Researcher: The surface this minibinder covers on the bacterial Fe(2+)-trafficking protein combines hydrophobic side chains on helices, a proline-rich loop and a loop carrying neighbouring leucines.

The target sequence is: MSFTCKRCGQNEGQFEKTPYPGPYGSTILENTCQSCWNEWFDASLIMLNEYRMNLLDPRHAELYDRQMLAFLGLSESEEDDPNLILKPPENPPH

The 78-residue starting binder is: SELERRLEELAREIIEWMRDVYPDIPEEFLREVERLLKNRASYEELSRWLERVAPHLSVEAFIHMSISFAEWLALKAQ

Predicted starting complex, target first:
């Protein structure tokens, strides 16, 4: 029982290989269960659509990574902006 | 130059990630993007490549490749 998901706390469902290639891949492998990853991916699709993010834009890619880490409980950042929350946005915008 | 070396390293890492994680991509597309990155491809050139390769990609693959290209474009802009 060496695995504990940082988001949900369960001890099962650790990935065998990281689902996210790149610098954060090992952090996700060590700390995120498959269920929480799937929830992040679904939320990320909503976020990308609602905010019309273009991930080829480096600023948007950085925001994606920051939102990913915050969603999965892997971030210590105080920059969790409610307007950048990965759940479906509440209408109407202000 | 140091910037050119860093750009080449990142490009190589991106191609390796694509080959390792997305083995269904036809080799010709991988060779094309490698050449694009070597020749300092523009945002528009990478966008067109993504559109052309999109029928071979899952949504997840498209997203991850877009993020990788953004990292490369940010480095190139330095």
């Amino acid at each position: 029982m060496s695995f504990t998901c940082k988001r949900c706390g369960q001890n099962e469902g650790q990935f065998e290989k990281t689902p996210y290639p790149g610098p954060y891949g090992s952090t996700i492998l060590e700390n995120t269960c498959q269920s929480c990853w799937n929830e992040w991916f679904d939320a990320s699709l909503i976020m990308l659509n609602e905010y019309r993010m273009n991930l080829l834009d480096p600023r948007h890619a950085e925001l994606y990574d920051r939102q990913m880490l915050a969603f999965l409980g892997l971030s210590e950042s105080e920059e969790d902006d409610p307007n950048l929350i990965l759940k479906p946005p509440e209408n109407p915008p202000h | 130059s140091e910037l050119e070396r860093r750009l080449e390293e990142l490009a190589r890492e991106i191609i390796e990630w694509m080959r390792d994680v997305y083995p269904d991509i036809p080799e010709e597309f991988l060779r094309e993007v490698e050449r694009l990155l070597k020749n300092r491809a523009s945002y528009e050139e990478l966008s067109r490549w993504l559109e052309r390769v999109a029928p071979h990609l899952s949504v997840e693959a498209f997203i991850h490749m877009s993020i990788s290209f953004a990292e490369w474009l940010a480095l190139k802009a330095q």

How do they fit together?

Modeller: The structures and binding effects here are all computed, and none of these binders has been made or tested. The binder's fourth helix lies across target F41, L48, L55 and Y64. Its third and fourth helices flank target L56, and its first helix reaches target P21. Each step is compared with the parent sequence, meaning the best design so far.

Researcher: Binder Y43, on the third helix, hydrogen-bonds to target N54 and rests against target L56. What does Y43R do?

Modeller: It underperforms in silico. The variant has no reliably predicted placement on the target, so its contacts are uncertain. A flexible, charged arginine may be a poor substitute for a ring that covers leucine while presenting a hydroxyl.

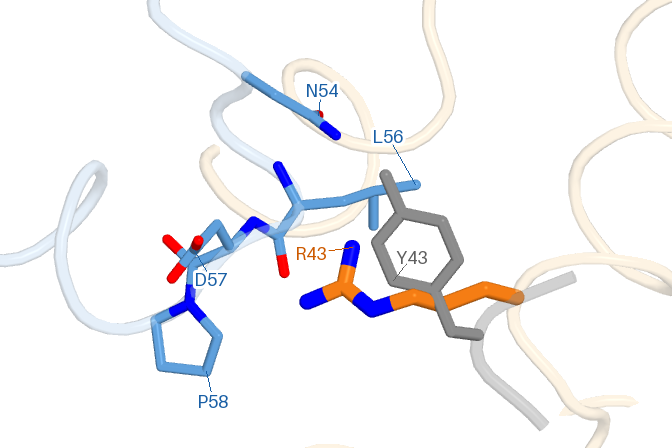
Y43R is overlaid on the earlier pose near target N54 and L56, with the old side chain gray, the new one orange and target residues blue. Throughout, dashed lines are the polar contacts of just the one model drawn; the text counts only contacts that most of the models share.

Researcher: On the fourth helix, binder I63 touches target F41, L48, L55 and Y64. How does I63F fare?

Modeller: Computed binding goes down, and the binding geometry is left in doubt. Phenylalanine is still hydrophobic, so the likely problem is fitting a broad, rigid ring where a compact, branched side chain sits.

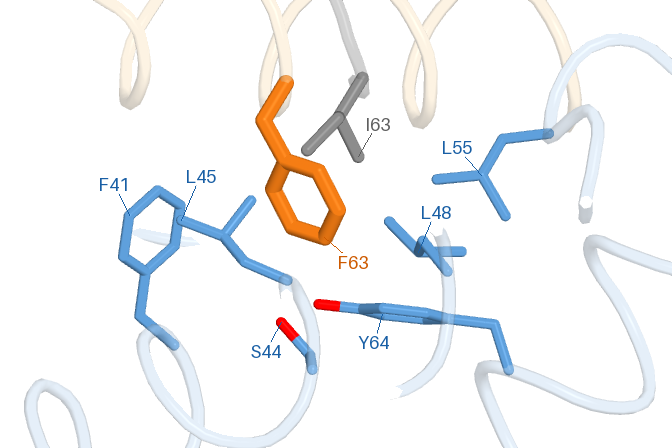
I63F is shown with target F41, L48, L55 and Y64.

Researcher: Farther along that helix, binder A70 lies against target L56 and P58. What about A70N?

Modeller: It outperforms the parent sequence in silico by a wide margin and is carried forward. The asparagine hydrogen-bonds to the backbone of target L56 and touches target L56 and A61. Elsewhere, binder W17 gains a hydrogen bond to the backbone of target T18 and contact with target T18 and P19. Binder I63 loses target L55 and Y64, and binder H64 loses target Y20. The amide probably anchors the leucine-bearing loop through its backbone, with the binder settling a little differently as a result.

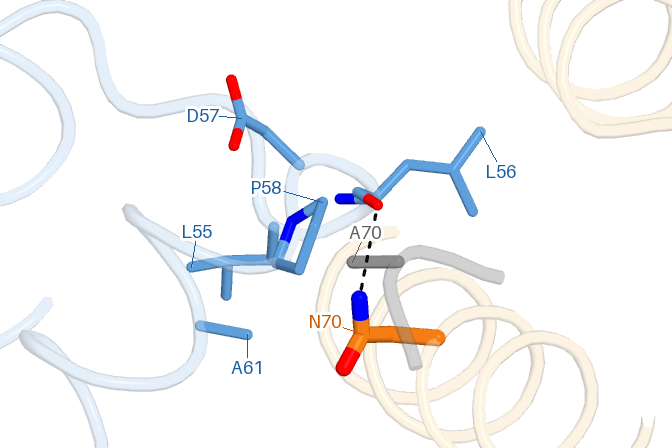
A70N is shown with target L56, P58 and A61.

Researcher: Binder H64, also on the fourth helix, now touches target P21. What happens with H64W?

Modeller: Computed binding drops. Tryptophan reaches target Y20, P21, W37 and F41, but binder W17 loses contact with target T18 and Y20. The bigger ring may gain its contacts by disturbing the fit along the proline-rich loop.

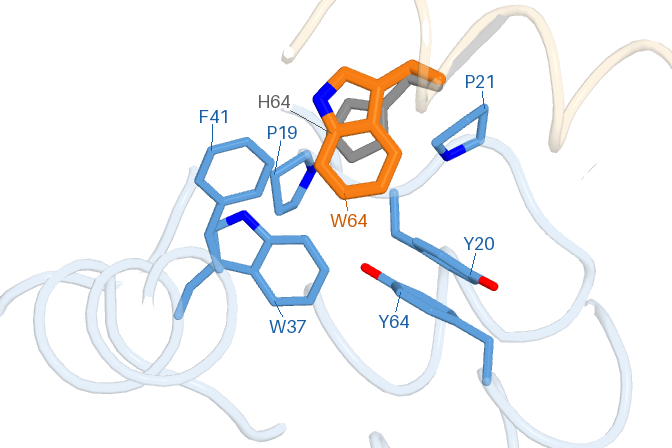
H64W is shown with target Y20, P21, W37 and F41.

Researcher: And Y43F, at the binder tyrosine that bonds to target N54 and covers target L56?

Modeller: That swap underperforms in silico. Phenylalanine still covers target L56, but has no hydroxyl for target N54. Since the hydroxyl is the only chemical difference, its hydrogen bond appears to matter.

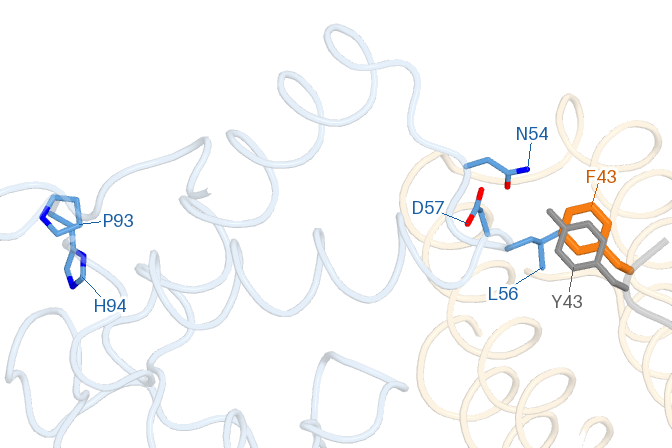
Y43F is shown with target N54, L56 and D57.

Researcher: Binder S47, on the third helix, only grazes target L56. What comes of S47P?

Modeller: Computed binding falls steeply. Proline makes fuller contact with target L56, but binder Y43 loses its bond to target N54, and binder W17 no longer lies against target T18 and P19. Proline lacks the backbone NH used in helical hydrogen bonding, so it probably distorts the helix that positions binder Y43.

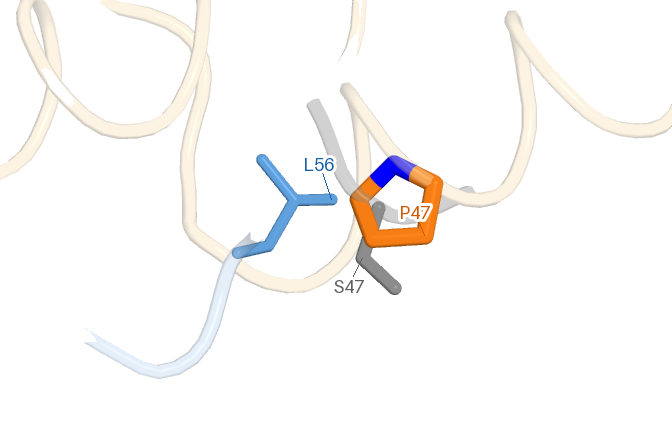
S47P is shown beside target L56.

Researcher: On the first helix, binder V21 just brushes target K17. How does V21L compare?

Modeller: It underperforms badly in silico. Leucine finds no lasting contact with the target, and binder W17 stops resting against target T18. Those small changes do not explain so large a drop.

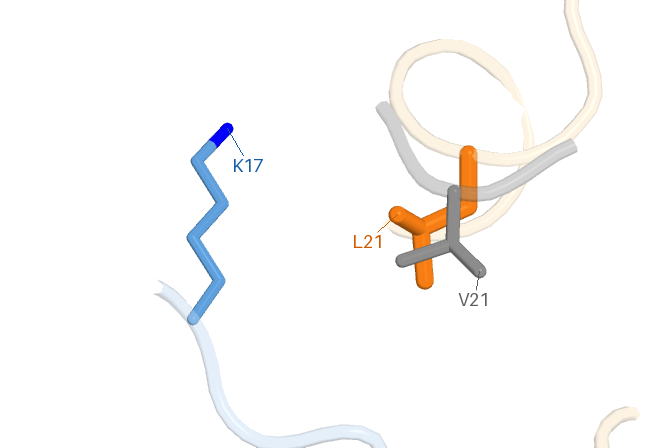
V21L is shown beside target K17.

Researcher: What does H64Y do, replacing the binder histidine that meets target P21?

Modeller: Computed binding goes far down. Like tryptophan, the new tyrosine touches target Y20, P21, W37 and F41, while binder W17 loses its packing against target T18. Both larger rings add contacts and fare worse, suggesting that the smaller histidine better suits this space.

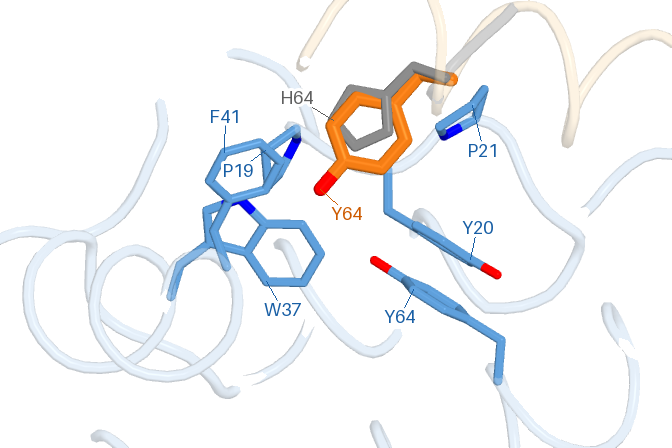
H64Y is shown with target Y20, P21, W37 and F41.

Researcher: Binder W17, on the first helix, lies along target T18, P19, Y20 and P21 and bonds to the T18 backbone. What about W17H?

Modeller: The variant underperforms in silico. Histidine preserves the hydrogen bond, but its packing is limited to target P21. Tryptophan's broad face against the loop therefore seems to contribute something beyond that bond.

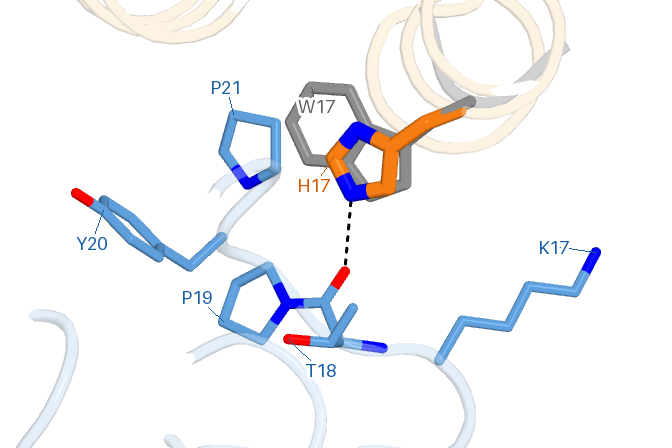
W17H is shown with target T18, P19, Y20 and P21.

Researcher: In the parent sequence, binder I63 sits against target F41 and L48. How does I63Y turn out?

Modeller: There is a large fall in computed binding, and no trustworthy arrangement of the complex emerges. As with phenylalanine, the ring may fit poorly, and tyrosine could also push a hydroxyl into hydrophobic surroundings.

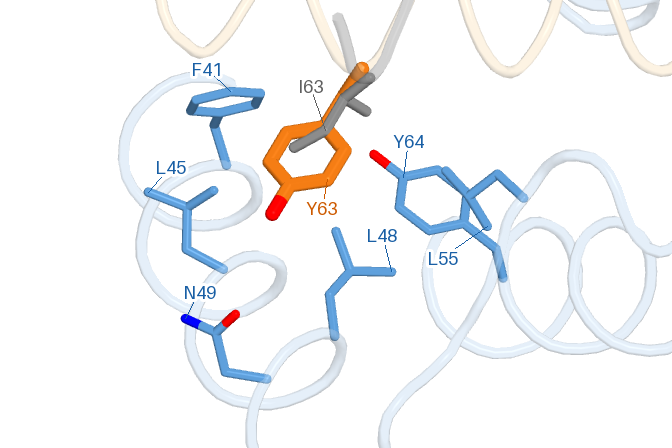
I63Y is shown with target F41, L45, L48 and L55.

Researcher: Binder E60, early in the fourth helix, leans on target F41. What is the effect of E60D?

Modeller: Computed binding goes down. Aspartate still touches target F41, and binder V59 picks up target L45, so the contacts offer no clear explanation. With the charge unchanged, glutamate's extra methylene may simply sit better against the ring.

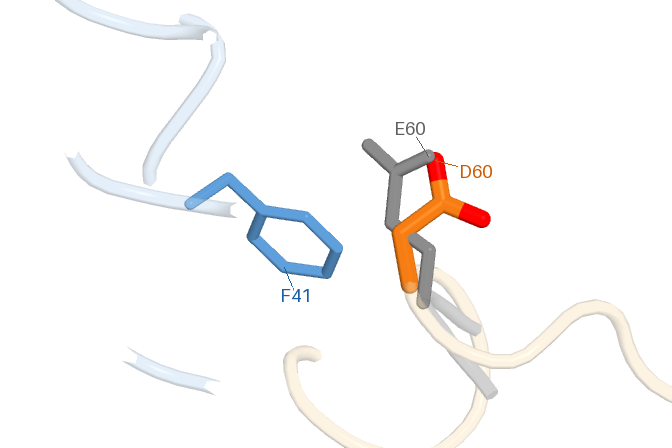
E60D is shown beside target F41.

Researcher: Binder N70 bonds to the backbone of target L56 and touches target L56 and A61. What happens with N70M?

Modeller: It underperforms heavily in silico, and where the binder sits becomes uncertain. Methionine is longer and has no amide, so it presumably cannot reproduce asparagine's hold on the loop backbone.

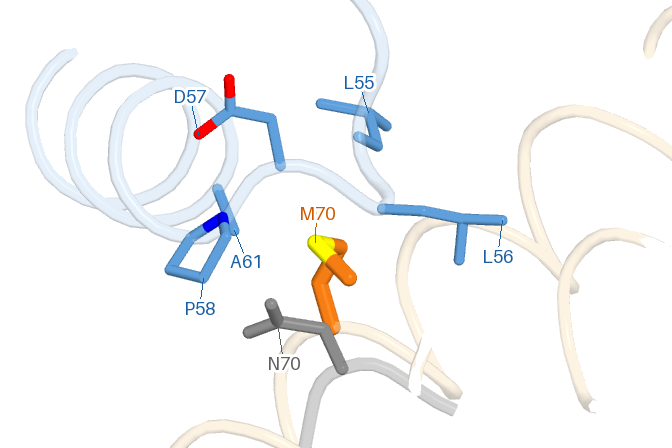
N70M is shown with target L55, L56 and A61.

Researcher: What about I63T, at the binder isoleucine touching target F41 and L48?

Modeller: Computed binding drops sharply. Threonine keeps target F41 but loses target L48. Binder V59 gains target L45, while binder W17 packs against target T18 no longer. Threonine is branched like isoleucine, but probably too short and polar for this patch. Together with the aromatic swaps, this suggests that both size and hydrophobicity matter.

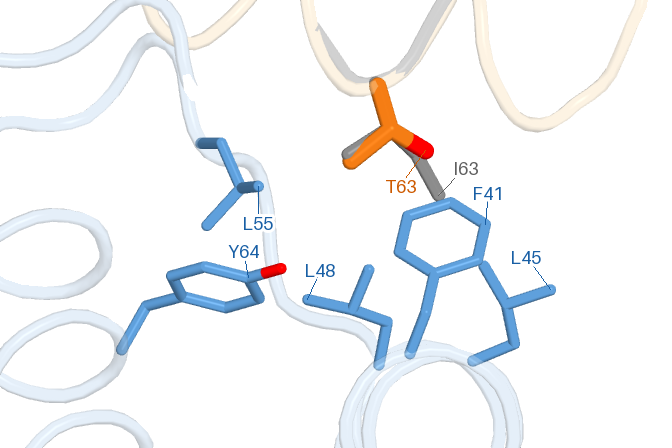
I63T is shown with target F41, L45 and L48.

Researcher: How does Y43Q fare, given the binder tyrosine's bond to target N54 and contact with target L56?

Modeller: It underperforms the parent sequence in silico. Glutamine touches target L56 and bonds to its backbone, and binder N70 gains a bond to the backbone of target L55. The link to target N54 is gone, however. The new bonds apparently do not make up for tyrosine's combination of ring and hydroxyl.

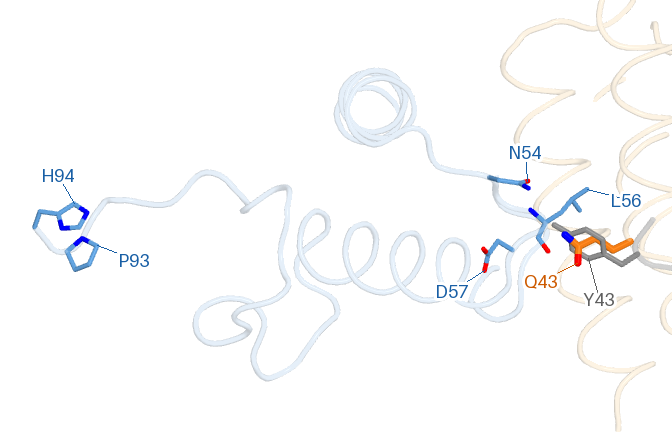
Y43Q is shown with target N54, L56 and D57.

Researcher: Binder V21 has that faint contact with target K17. What does V21K do?

Modeller: Computed binding goes up, and the swap joins A70N in the parent sequence. Lysine only skims target P19, so direct contacts do not account for the gain. Given the leucine result, this position at the interface edge may prefer a charged, water-compatible side chain to a hydrophobic one.

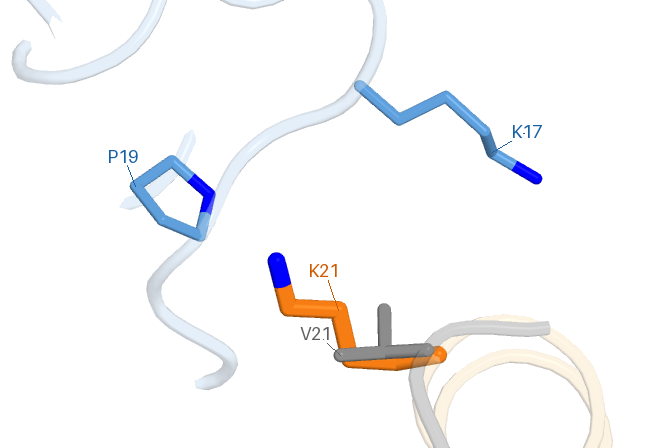
V21K is shown with target K17 and P19.

Researcher: Next door, binder D20 touches target K17 and forms a salt bridge with it. What about D20E?

Modeller: This step underperforms in silico. Glutamate holds no consistent target contact. Binder W17 loses its backbone hydrogen bond and its packing with target T18 and P19, although binder E71 gains target G22. The salt bridge seems to depend on aspartate's shorter reach, and may help keep the loop aligned with binder W17.

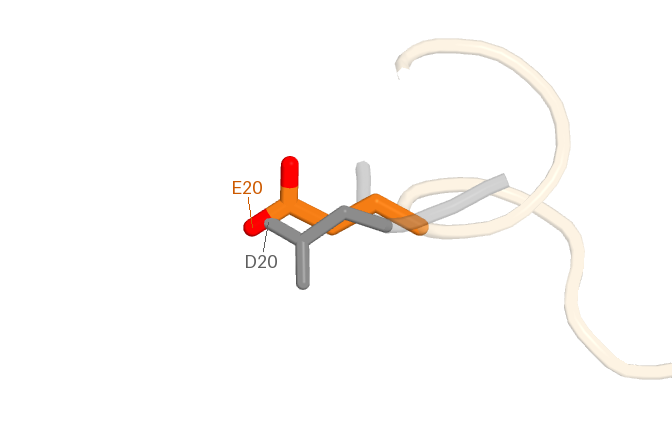
D20E is shown with the old binder overlaid on the new pose and no target residue near enough to draw.

Researcher: With V21K present, binder Y43 still bonds to target N54 and covers target L56. What does Y43F do in this background?

Modeller: Computed binding goes down a long way. The ring stays against target L56, and the bond to target N54 disappears again. Packing is also lost between binder N70 and target L56, and between binder W17 and target T18. The hydroxyl is favored in both backgrounds, perhaps because it helps seat the wider interface.

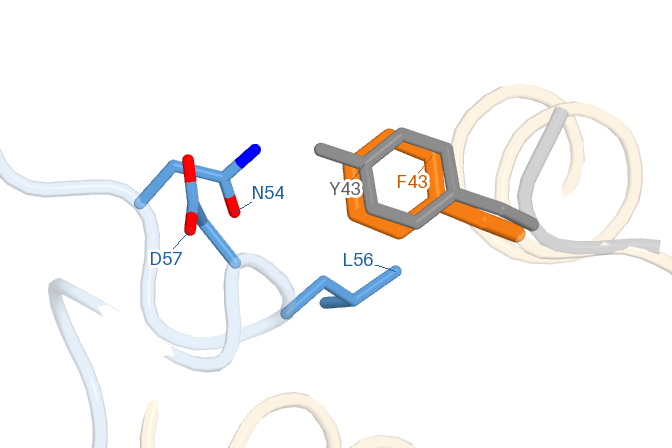
Y43F is shown near target N54, L56 and D57.

Researcher: Binder F69, on the fourth helix, also rests against target L56. How does F69L compare?

Modeller: Computed binding is essentially unchanged, and the parent sequence keeps phenylalanine. Leucine makes only glancing contact with target L56, and binder W17 loses its packing against target T18. The ring at binder position 69 looks dispensable, possibly because other binder residues also surround that leucine. The result also suggests that losing packing against target T18 cannot by itself explain the drops in other steps.

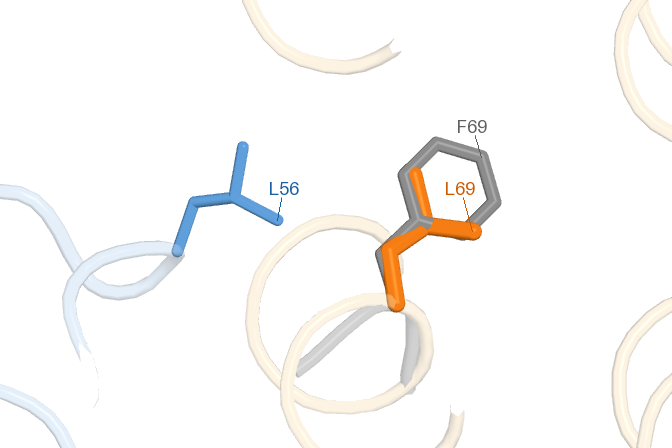
F69L is shown beside target L56.

Researcher: What happens with N70A, replacing the binder asparagine that bonds to the target L56 backbone and touches target L56 and A61?

Modeller: It greatly underperforms in silico. Alanine touches target L56, but its side chain cannot hydrogen-bond. Binder W17 loses its own backbone bond and its packing with target T18 and P19, while binder S68 gains target P21 and binder E71 gains target G22. This mirrors A70N and supports the inference that the asparagine helps position the binder against both loops.

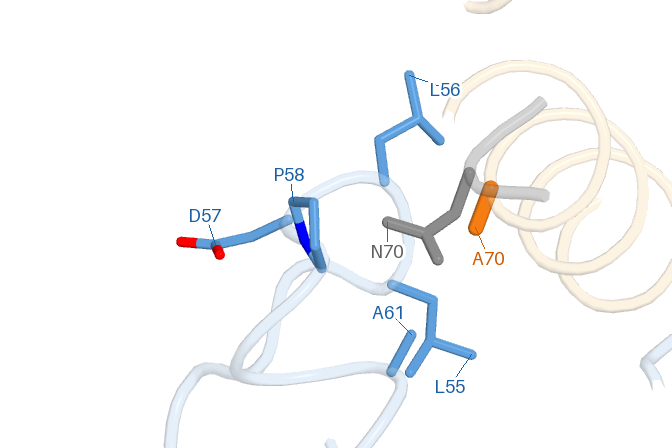
N70A is shown with target L56, P58 and A61.

Researcher: Which design ranks highest overall?

Modeller: The one carrying V21K+A70N, which far outperforms the starting binder in silico and has a confidently predicted interface.

Its sequence is: SELERRLEELAREIIEWMRDKYPDIPEEFLREVERLLKNRASYEELSRWLERVAPHLSVEAFIHMSISFNEWLALKAQ

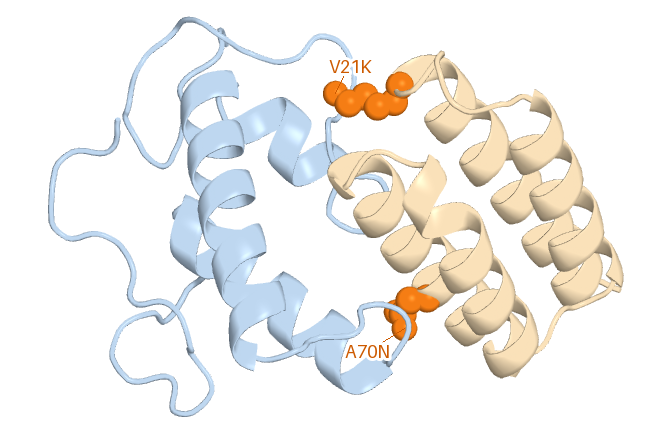
The whole final complex is shown with the target pale blue, the binder pale orange and the V21K+A70N side chains as orange spheres.

Researcher: What does this target want from a binder?

Modeller: Around target L56, the predictions favor hydrophobic cover combined with well-placed hydrogen bonds. That means asparagine at binder position 70 for the loop backbone, and tyrosine at 43 to cover the leucine while bonding to target N54. Binder L50, F69 and L73 complete that surround, with leucine tolerated at 69.

On the target's helices, they favor a medium-sized aliphatic side chain, isoleucine, at binder position 63 against target F41 and L48, and glutamate over aspartate at binder position 60. Binder I67 spans target Y20, P21, L55 and Y64, though no swap probes its importance.

Along the proline-rich loop, they favor binder W17 for its broad face and backbone bond, binder D20 for the salt bridge to target K17, and the compact binder H64. At binder position 21, lysine is preferred to valine or leucine.

They disfavor proline at binder position 47, aromatic or small polar residues at 63, larger rings at 64, and swaps that give up the original hydrogen bond at 43 or the amide at 70. Extra contacts alone are a poor guide, since several variants gain them while predicted binding goes down.